User: The target is a bacterial methylated-DNA--protein-cysteine methyltransferase: MFRSKKIQTPLGEMLAIKSEKGLCMLEFFDGKSTEKQLKEIENLGEILEKDDEILNRLETELNNYFKGNLKEFTIPLDLIGTDFQKKVWNELIKIPFGETRSYKDQSIAVGDLLAIRAVANANGKNKIAIVVPCHRVIGSDGSLTGYAGGKKRKQFLLELESKQLNLF
The starting design is a nanobody: DVQLQASGGGSVQAGGSLRLSCVASQNFTIDWMAGWYRQVPGSQRERVALILRDHEVYAGSVEGRFTISRDNAKNSIYLQMNNLKPEDSAVYYCRAWDDNSYWGQGTQVTVSS

The predicted pose of the binder on its target:
Amino acid sequence: MFRSKKIQTPLGEMLAIKSEKGLCMLEFFDGKSTEKQLKEIENLGEILEKDDEILNRLETELNNYFKGNLKEFTIPLDLIGTDFQKKVWNELIKIPFGETRSYKDQSIAVGDLLAIRAVANANGKNKIAIVVPCHRVIGSDGSLTGYAGGKKRKQFLLELESKQLNLF
Amino acid sequence: DVQLQASGGGSVQAGGSLRLSCVASQNFTIDWMAGWYRQVPGSQRERVALILRDHEVYAGSVEGRFTISRDNAKNSIYLQMNNLKPEDSAVYYCRAWDDNSYWGQGTQVTVSS
Repeated sequence: MFRSKKIQTPLGEMLAIKSEKGLCMLEFFDGKSTEKQLKEIENLGEILEKDDEILNRLETELNNYFKGNLKEFTIPLDLIGTDFQKKVWNELIKIPFGETRSYKDQSIAVGDLLAIRAVANANGKNKIAIVVPCHRVIGSDGSLTGYAGGKKRKQFLLELESKQLNLF
Repeated sequence: DVQLQASGGGSVQAGGSLRLSCVASQNFTIDWMAGWYRQVPGSQRERVALILRDHEVYAGSVEGRFTISRDNAKNSIYLQMNNLKPEDSAVYYCRAWDDNSYWGQGTQVTVSS
């Protein structure tokens, strides 16, 4: 039912998993939530490490993304989660390459300003790193907390996506 | 606290070459990241090149002409700049980061036509 691939990236090795519908997990092997998220997929069905056209295409797109040459992924997605989580993750997908959004603005976009904590929690449970761009949501003060892959990875992803920095 | 010292700037005619160096005061871990940025007065600082382990990223305007590299044994980051153009004239800043971000003081590059 599920197929997996290990993909090497400049930020570390990632585990990619797809269903028949599309990509449902892409995470760093040493990520805080990766073991738990893998268990969630394993509870839904058997995972086979096997050659797959979609996962090979993902590897190609990731390579181009890390070179700064790809701004939009074309990989079909299978978002697995609660209705609220999918709502949050779909709003993440709307954030363009090179742009950011505050957690407050993300809550407004989801349609529930008072749910900032629940939105932040759903951001942290994103199983599809980079392609669903939870790294593009930052604190209102510019702080880079709340990324499952760690602050250093979030910094790099934002730097890669930004051509111009208003720094010093 | 980590300090970065940038050097190697100067004046050169168009088509010439320069090599920028950036030396860190302390060893970085194998996972630290680095880059070169440049700024013309009145403009925002722009990314020129990034390096993470063996992965290199370049601005389109310098791709094929500039090469970023690092020498972990010397705690150094380099920018080899070939076929320089007047539009490459700027103050060049190195940057390195792990959990925190550190900047060099900058080194002036001036390319005359």
How does it sit?

Expert: Numbering each chain sequentially, the binder gathers around a target helix carrying Lys152, Gln155, Phe156, Glu159 and Leu160. CDR1 and CDR3 contact this helix, CDR2 also reaches the target's Pro10 and Phe66, and the framework meets its Glu159 and Leu165. All structures and outcomes here come from computation, not measurement.

User: The binder's Trp32 grazes the target's Lys152, and its Arg95 in CDR3 forms a salt bridge with Glu159. Does it attach better after W32K and R95Y?

Expert: No, it is predicted to attach far less well, and the model cannot place it reliably. Lysine near Lys152 may be repelled, and tyrosine cannot keep the salt bridge, but either mutation could be responsible.

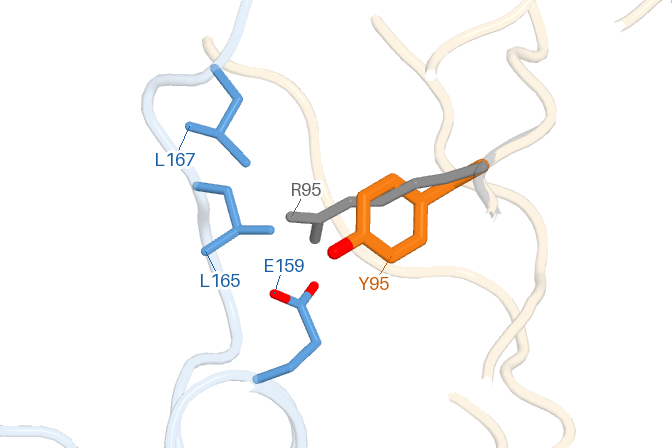
R95Y overlaid on the reference pose, with the old side chain gray, the new one orange and the target's Glu159, Leu165 and Leu167 blue. The close-ups each come from a single predicted structure, whose polar contacts are dashed; the text goes by what most predictions agree on, which may be fewer bonds.

User: The binder's Leu50, in CDR2, rests against Glu159. Tell me if L50Y compromises binding.

Expert: Yes, predicted binding is compromised, and the pose becomes uncertain. A tyrosine ring may be too bulky this close to the helix.

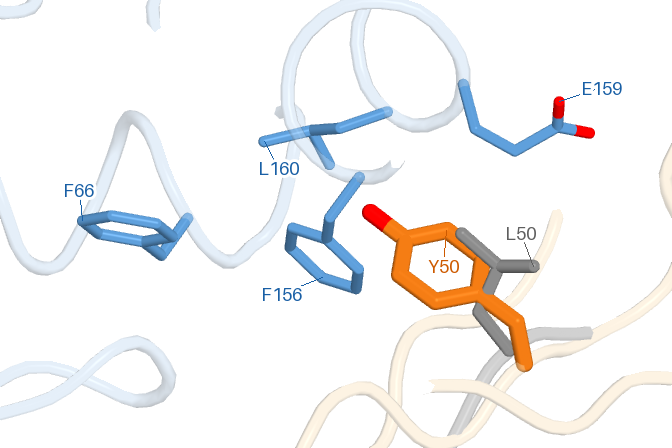
L50Y overlaid on the reference pose, near the target's Phe156, Glu159 and Leu160.

User: His55 in CDR2 touches the target's Pro10 and Phe66 and hydrogen-bonds to the Phe66 backbone. Would you expect H55F to destabilise the complex?

Expert: Yes, it is likely destabilised, with no dependable pose. Phenylalanine keeps a ring but lacks the nitrogens that probably anchor the loop by hydrogen bonding.

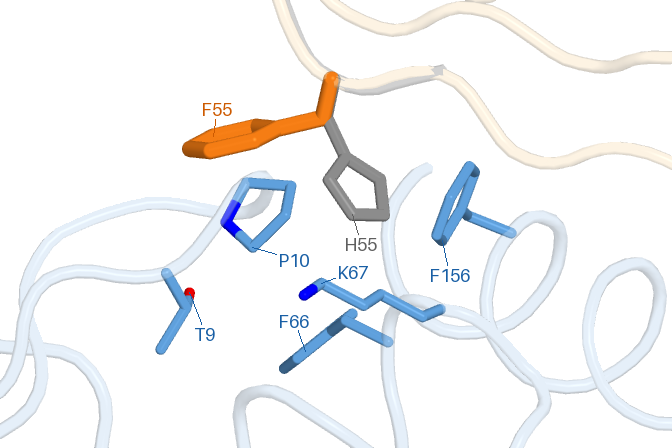
H55F overlaid on the reference pose, near the target's Pro10, Phe66 and Lys67.

User: Glu56 in CDR2 has no lasting target contact, while Arg95 pairs with Glu159. Do E56T and R95H improve attachment?

Expert: Yes, predicted attachment is far better, and this design becomes the reference. Neither new residue touches the target steadily, but the pose shifts. The binder's Trp32 settles against Leu11 and Lys152, its Met33 trades Lys152 for Glu159, and its Asp31 loses a hydrogen bond to Lys152. The salt bridge is evidently dispensable. A shorter residue 95 may allow a better fit, though the credit cannot be divided.

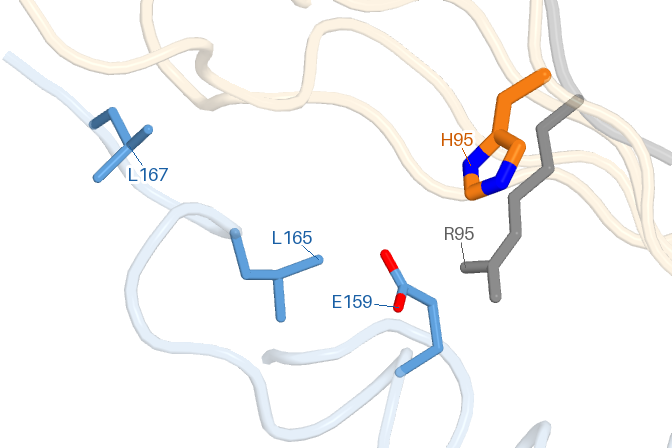
R95H beside the target's Glu159, Leu165 and Leu167.

User: His55 still holds Pro10 and Phe66. Does H55L compromise binding?

Expert: Yes, severely in the prediction, which yields no trustworthy pose. Leucine, like phenylalanine, cannot hydrogen-bond to the Phe66 backbone, suggesting that hydrophobic contact alone is insufficient here.

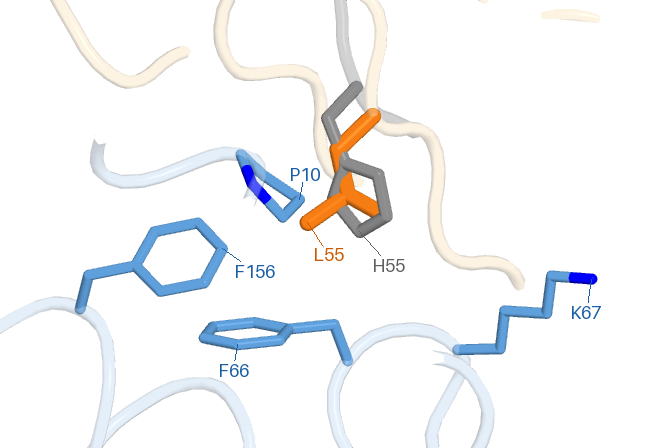
H55L near the target's Pro10, Phe66 and Phe156.

User: The binder's Leu50 now lies against Phe156 and Glu159, and its Arg53 in CDR2 brushes Pro10. Would L50I with R53L destabilise the complex?

Expert: Yes, it is likely much less stable. Ile50 only skims Phe156 and Glu159, while Leu53 still brushes Pro10. Branching nearer the backbone may spoil the fit at 50, although R53L could contribute.

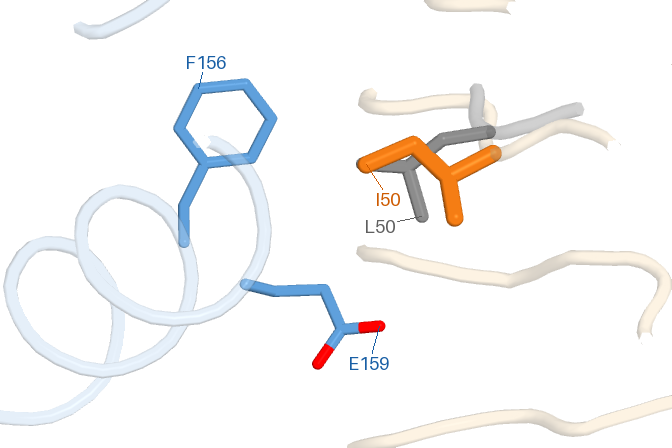
L50I beside the target's Phe156 and Glu159.

User: Take R53Y with A59G. Arg53 has that faint Pro10 contact, and Ala59 in CDR2 has nothing steady. Does the binder attach better?

Expert: No, it is predicted to attach far less well. Neither new residue holds the target, and the contacts explain little. Glycine might loosen the loop.

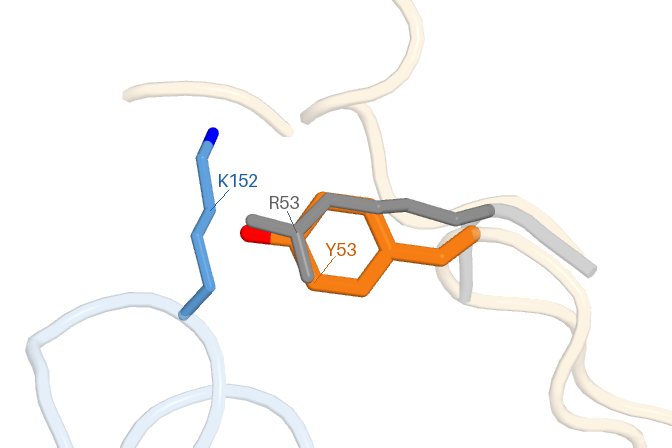
R53Y and the target's Lys152, with the reference binder overlaid on the new pose.

User: Leu52 in CDR2 nestles against the target's Pro10, Leu11 and Phe156. Tell me if L52V compromises binding.

Expert: It doesn't; it strengthens predicted binding, and this design is the new reference. Val52 keeps the same partners while the pose shifts. The binder's Met33 takes over Leu11 and Lys152 from Trp32 and leaves Gln155, and framework Arg47 gains a backbone hydrogen bond with the target's Lys163. The smaller side chain probably lets the surfaces fit more snugly.

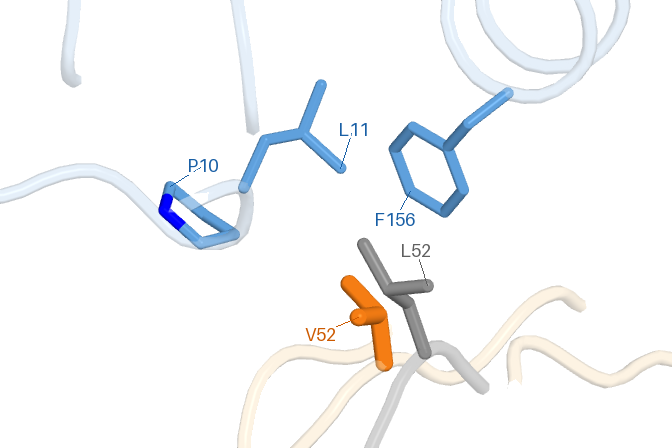
L52V against the target's Pro10, Leu11 and Phe156.

User: Asp98 in CDR3 forms a salt bridge with Lys152. Would you expect D98S to destabilise the complex?

Expert: Yes, it is likely destabilised. Ser98 hardly reaches Lys152, and losing the complementary charge is the probable cause.

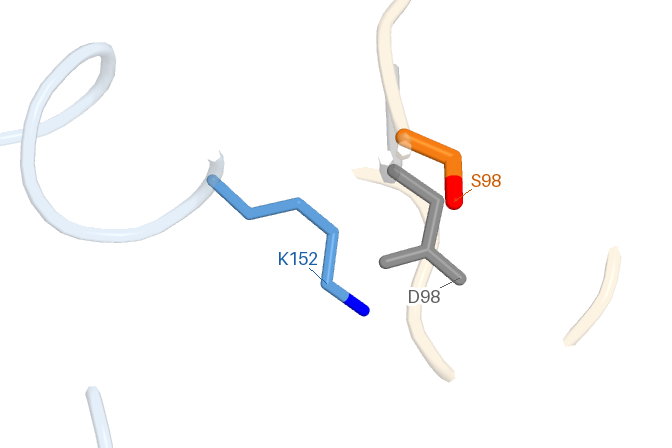
D98S beside the target's Lys152.

User: In this reference, Asp31 in CDR1 hydrogen-bonds to Lys152 through its backbone. Is attachment better after D31Q?

Expert: No, predicted attachment is weaker. Gln31 has no lasting contact, the binder's Met33 cedes Leu11 and Lys152 to Trp32, and its His95 loses a hydrogen bond to Gln155. Aspartate may help by shaping the loop or attracting the lysine.

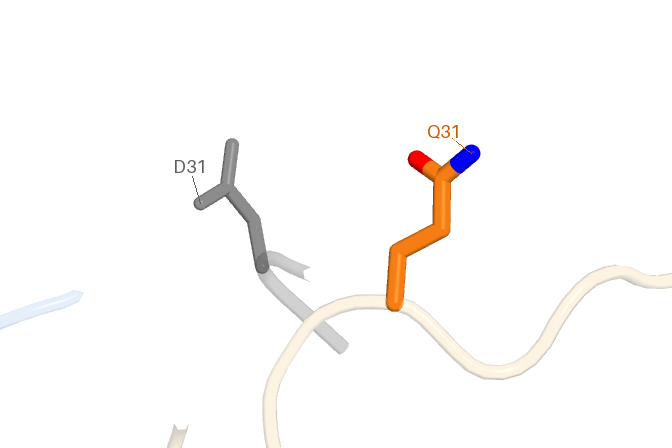
D31Q, with the reference binder overlaid on the new pose and no target residue close enough to draw.

User: Arg53 grazes Pro10, and Val57 in CDR2 sits against Leu160. Do R53W and V57F compromise binding?

Expert: Yes, predicted binding suffers greatly. Trp53 reaches Leu11, and Phe57 moves to Pro10 and Phe156. The pose shifts, costing the binder's Met33 its Leu11 and Lys152 contacts and Arg47 its bond to Lys163. Either large ring may push the binder out of position.

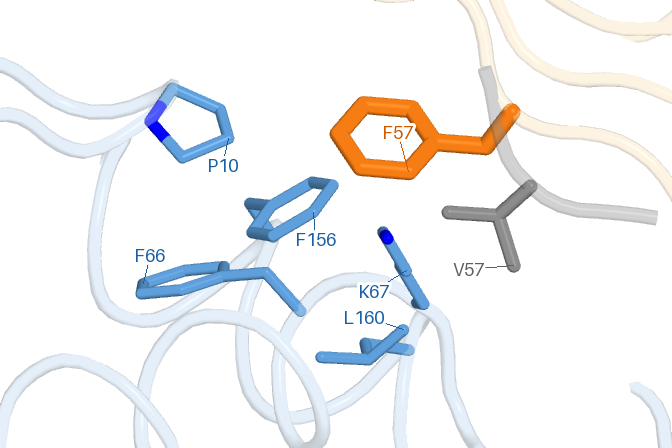
V57F among the target's Pro10, Phe66, Phe156 and Leu160.

User: Would V57M alone, at that Leu160 contact, destabilise the complex?

Expert: Yes, it is likely far less stable. Met57 still meets Leu160, so the contacts don't explain the drop. As with phenylalanine, the extra size may be hard to accommodate.

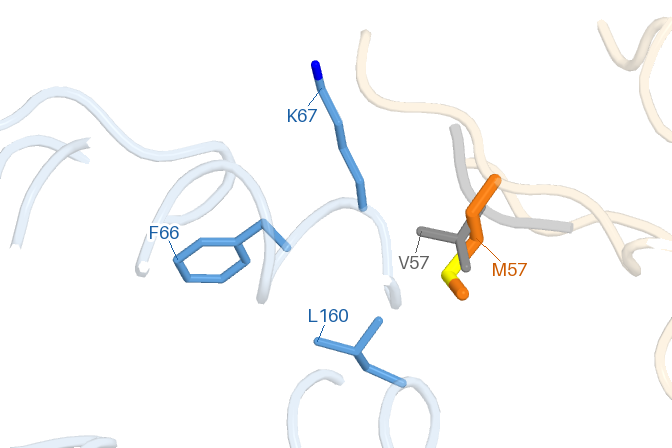
V57M near the target's Phe66, Lys67 and Leu160.

User: Asp99 in CDR3 now only brushes the target's Lys151. Does D99T make the binder attach better?

Expert: No, it is predicted to attach less well. Thr99 brushes Lys151 too, so the contacts offer no reason, though a negative charge may help near these lysines.

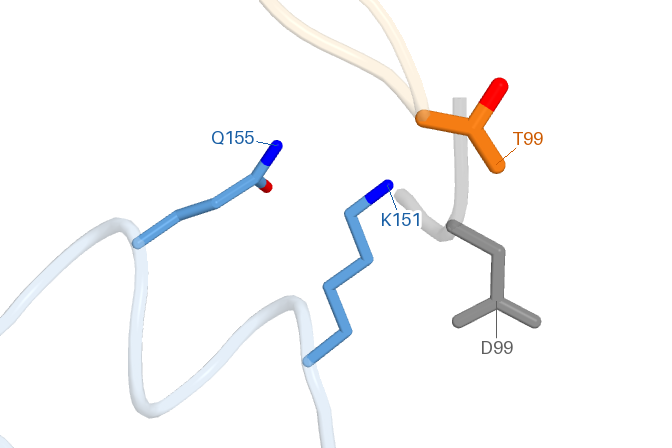
D99T near the target's Lys151 and Gln155.

User: The binder's Val52 touches Pro10, Leu11 and Phe156, and Arg53 skims Pro10. Tell me if V52L with R53K compromises binding.

Expert: Yes, predicted binding is weaker. Leu52 misses Leu11, and Lys53 makes no steady contact. The binder's Met33 loses Leu11 and Lys152, and its His95 loses Gln155. This fits the earlier preference for valine, though R53K may share the blame.

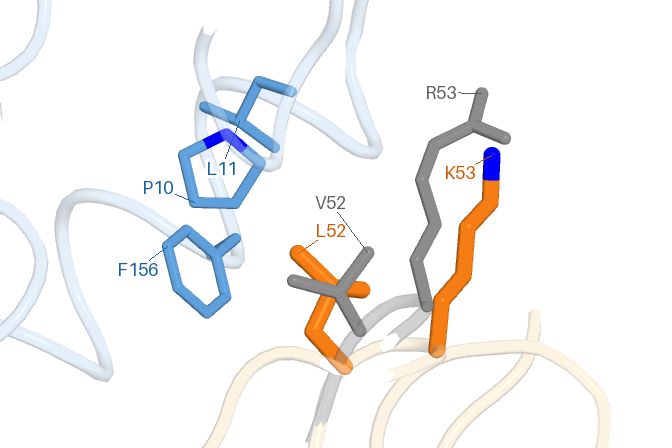
V52L and R53K near the target's Pro10, Leu11 and Phe156.

User: Would V52L destabilise the complex when paired with T56P? Val52 has those same partners, and Thr56 has none.

Expert: Yes, the expected loss is large. Leu52 keeps the partners and Pro56 gains none, but the binder's Met33 again leaves Leu11 and Lys152, and its Arg45 loses a backbone hydrogen bond with Leu165. Proline may distort CDR2, adding to leucine's cost.

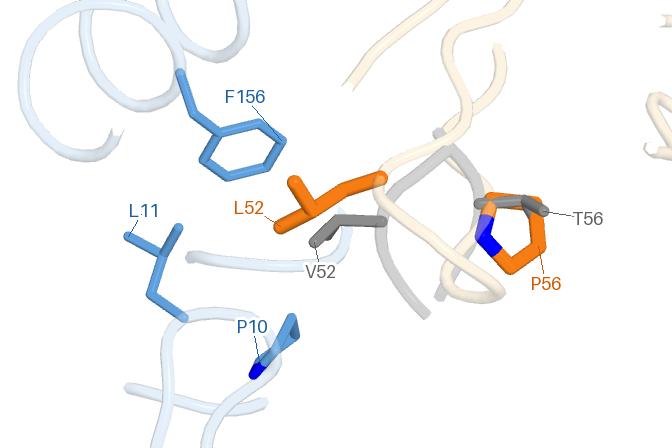
V52L and T56P near the target's Pro10, Leu11 and Phe156.

User: Does V52I, in that patch of Pro10, Leu11 and Phe156, improve attachment?

Expert: No, predicted attachment is far worse. Ile52 retains only Phe156. Isoleucine branches like valine but is a carbon larger, like leucine, so valine's small size is probably what suits the patch.

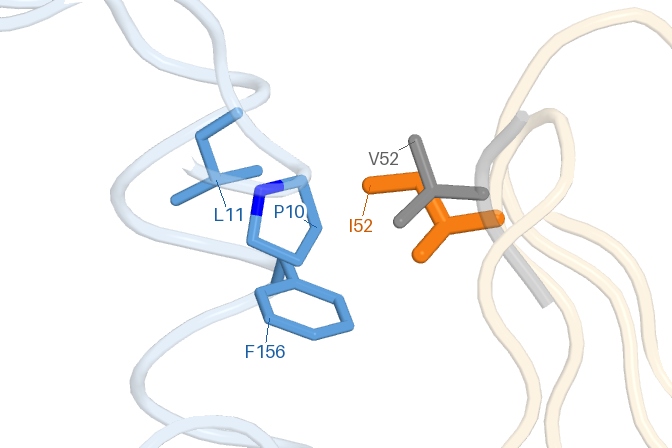
V52I near the target's Pro10, Leu11 and Phe156.

User: Which design comes out best, and what does this target want?

Expert: The design carrying L52V, E56T and R95H is predicted to bind far better than the start, with a confidently modelled interface: DVQLQASGGGSVQAGGSLRLSCVASQNFTIDWMAGWYRQVPGSQRERVALIVRDHTVYAGSVEGRFTISRDNAKNSIYLQMNNLKPEDSAVYYCHAWDDNSYWGQGTQVTVSS

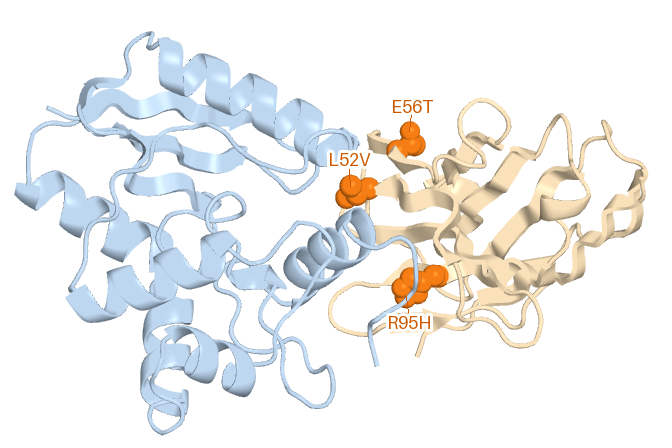
The final complex, with the target pale blue, the binder pale orange and the side chains that differ from the start as orange spheres.

The predictions favor closely fitted hydrophobic side chains in CDR2: Val52 against the target's Pro10, Leu11 and Phe156, Leu50 against Phe156 and Glu159, and Val57 against Leu160. They also favor polar partners: His55 for the Phe66 backbone, and Asp31, Asp98 and Asp99 near the target's Lys151 and Lys152. His95, which arrives together with Thr56, hydrogen-bonds to Gln155 and Glu159 in the final model.

The binder's Met33 and Trp97 cover the helix, while framework Tyr37, Arg45, Arg47 and Trp103 hold the stretch from Glu159 to Leu165, though no mutation tests these. The predictions argue against enlarging positions 50, 52 or 57, putting a purely hydrophobic residue at 55, or removing those aspartates. Every design that replaces Arg53 also fares worse, but always alongside another mutation, so its own role remains uncertain.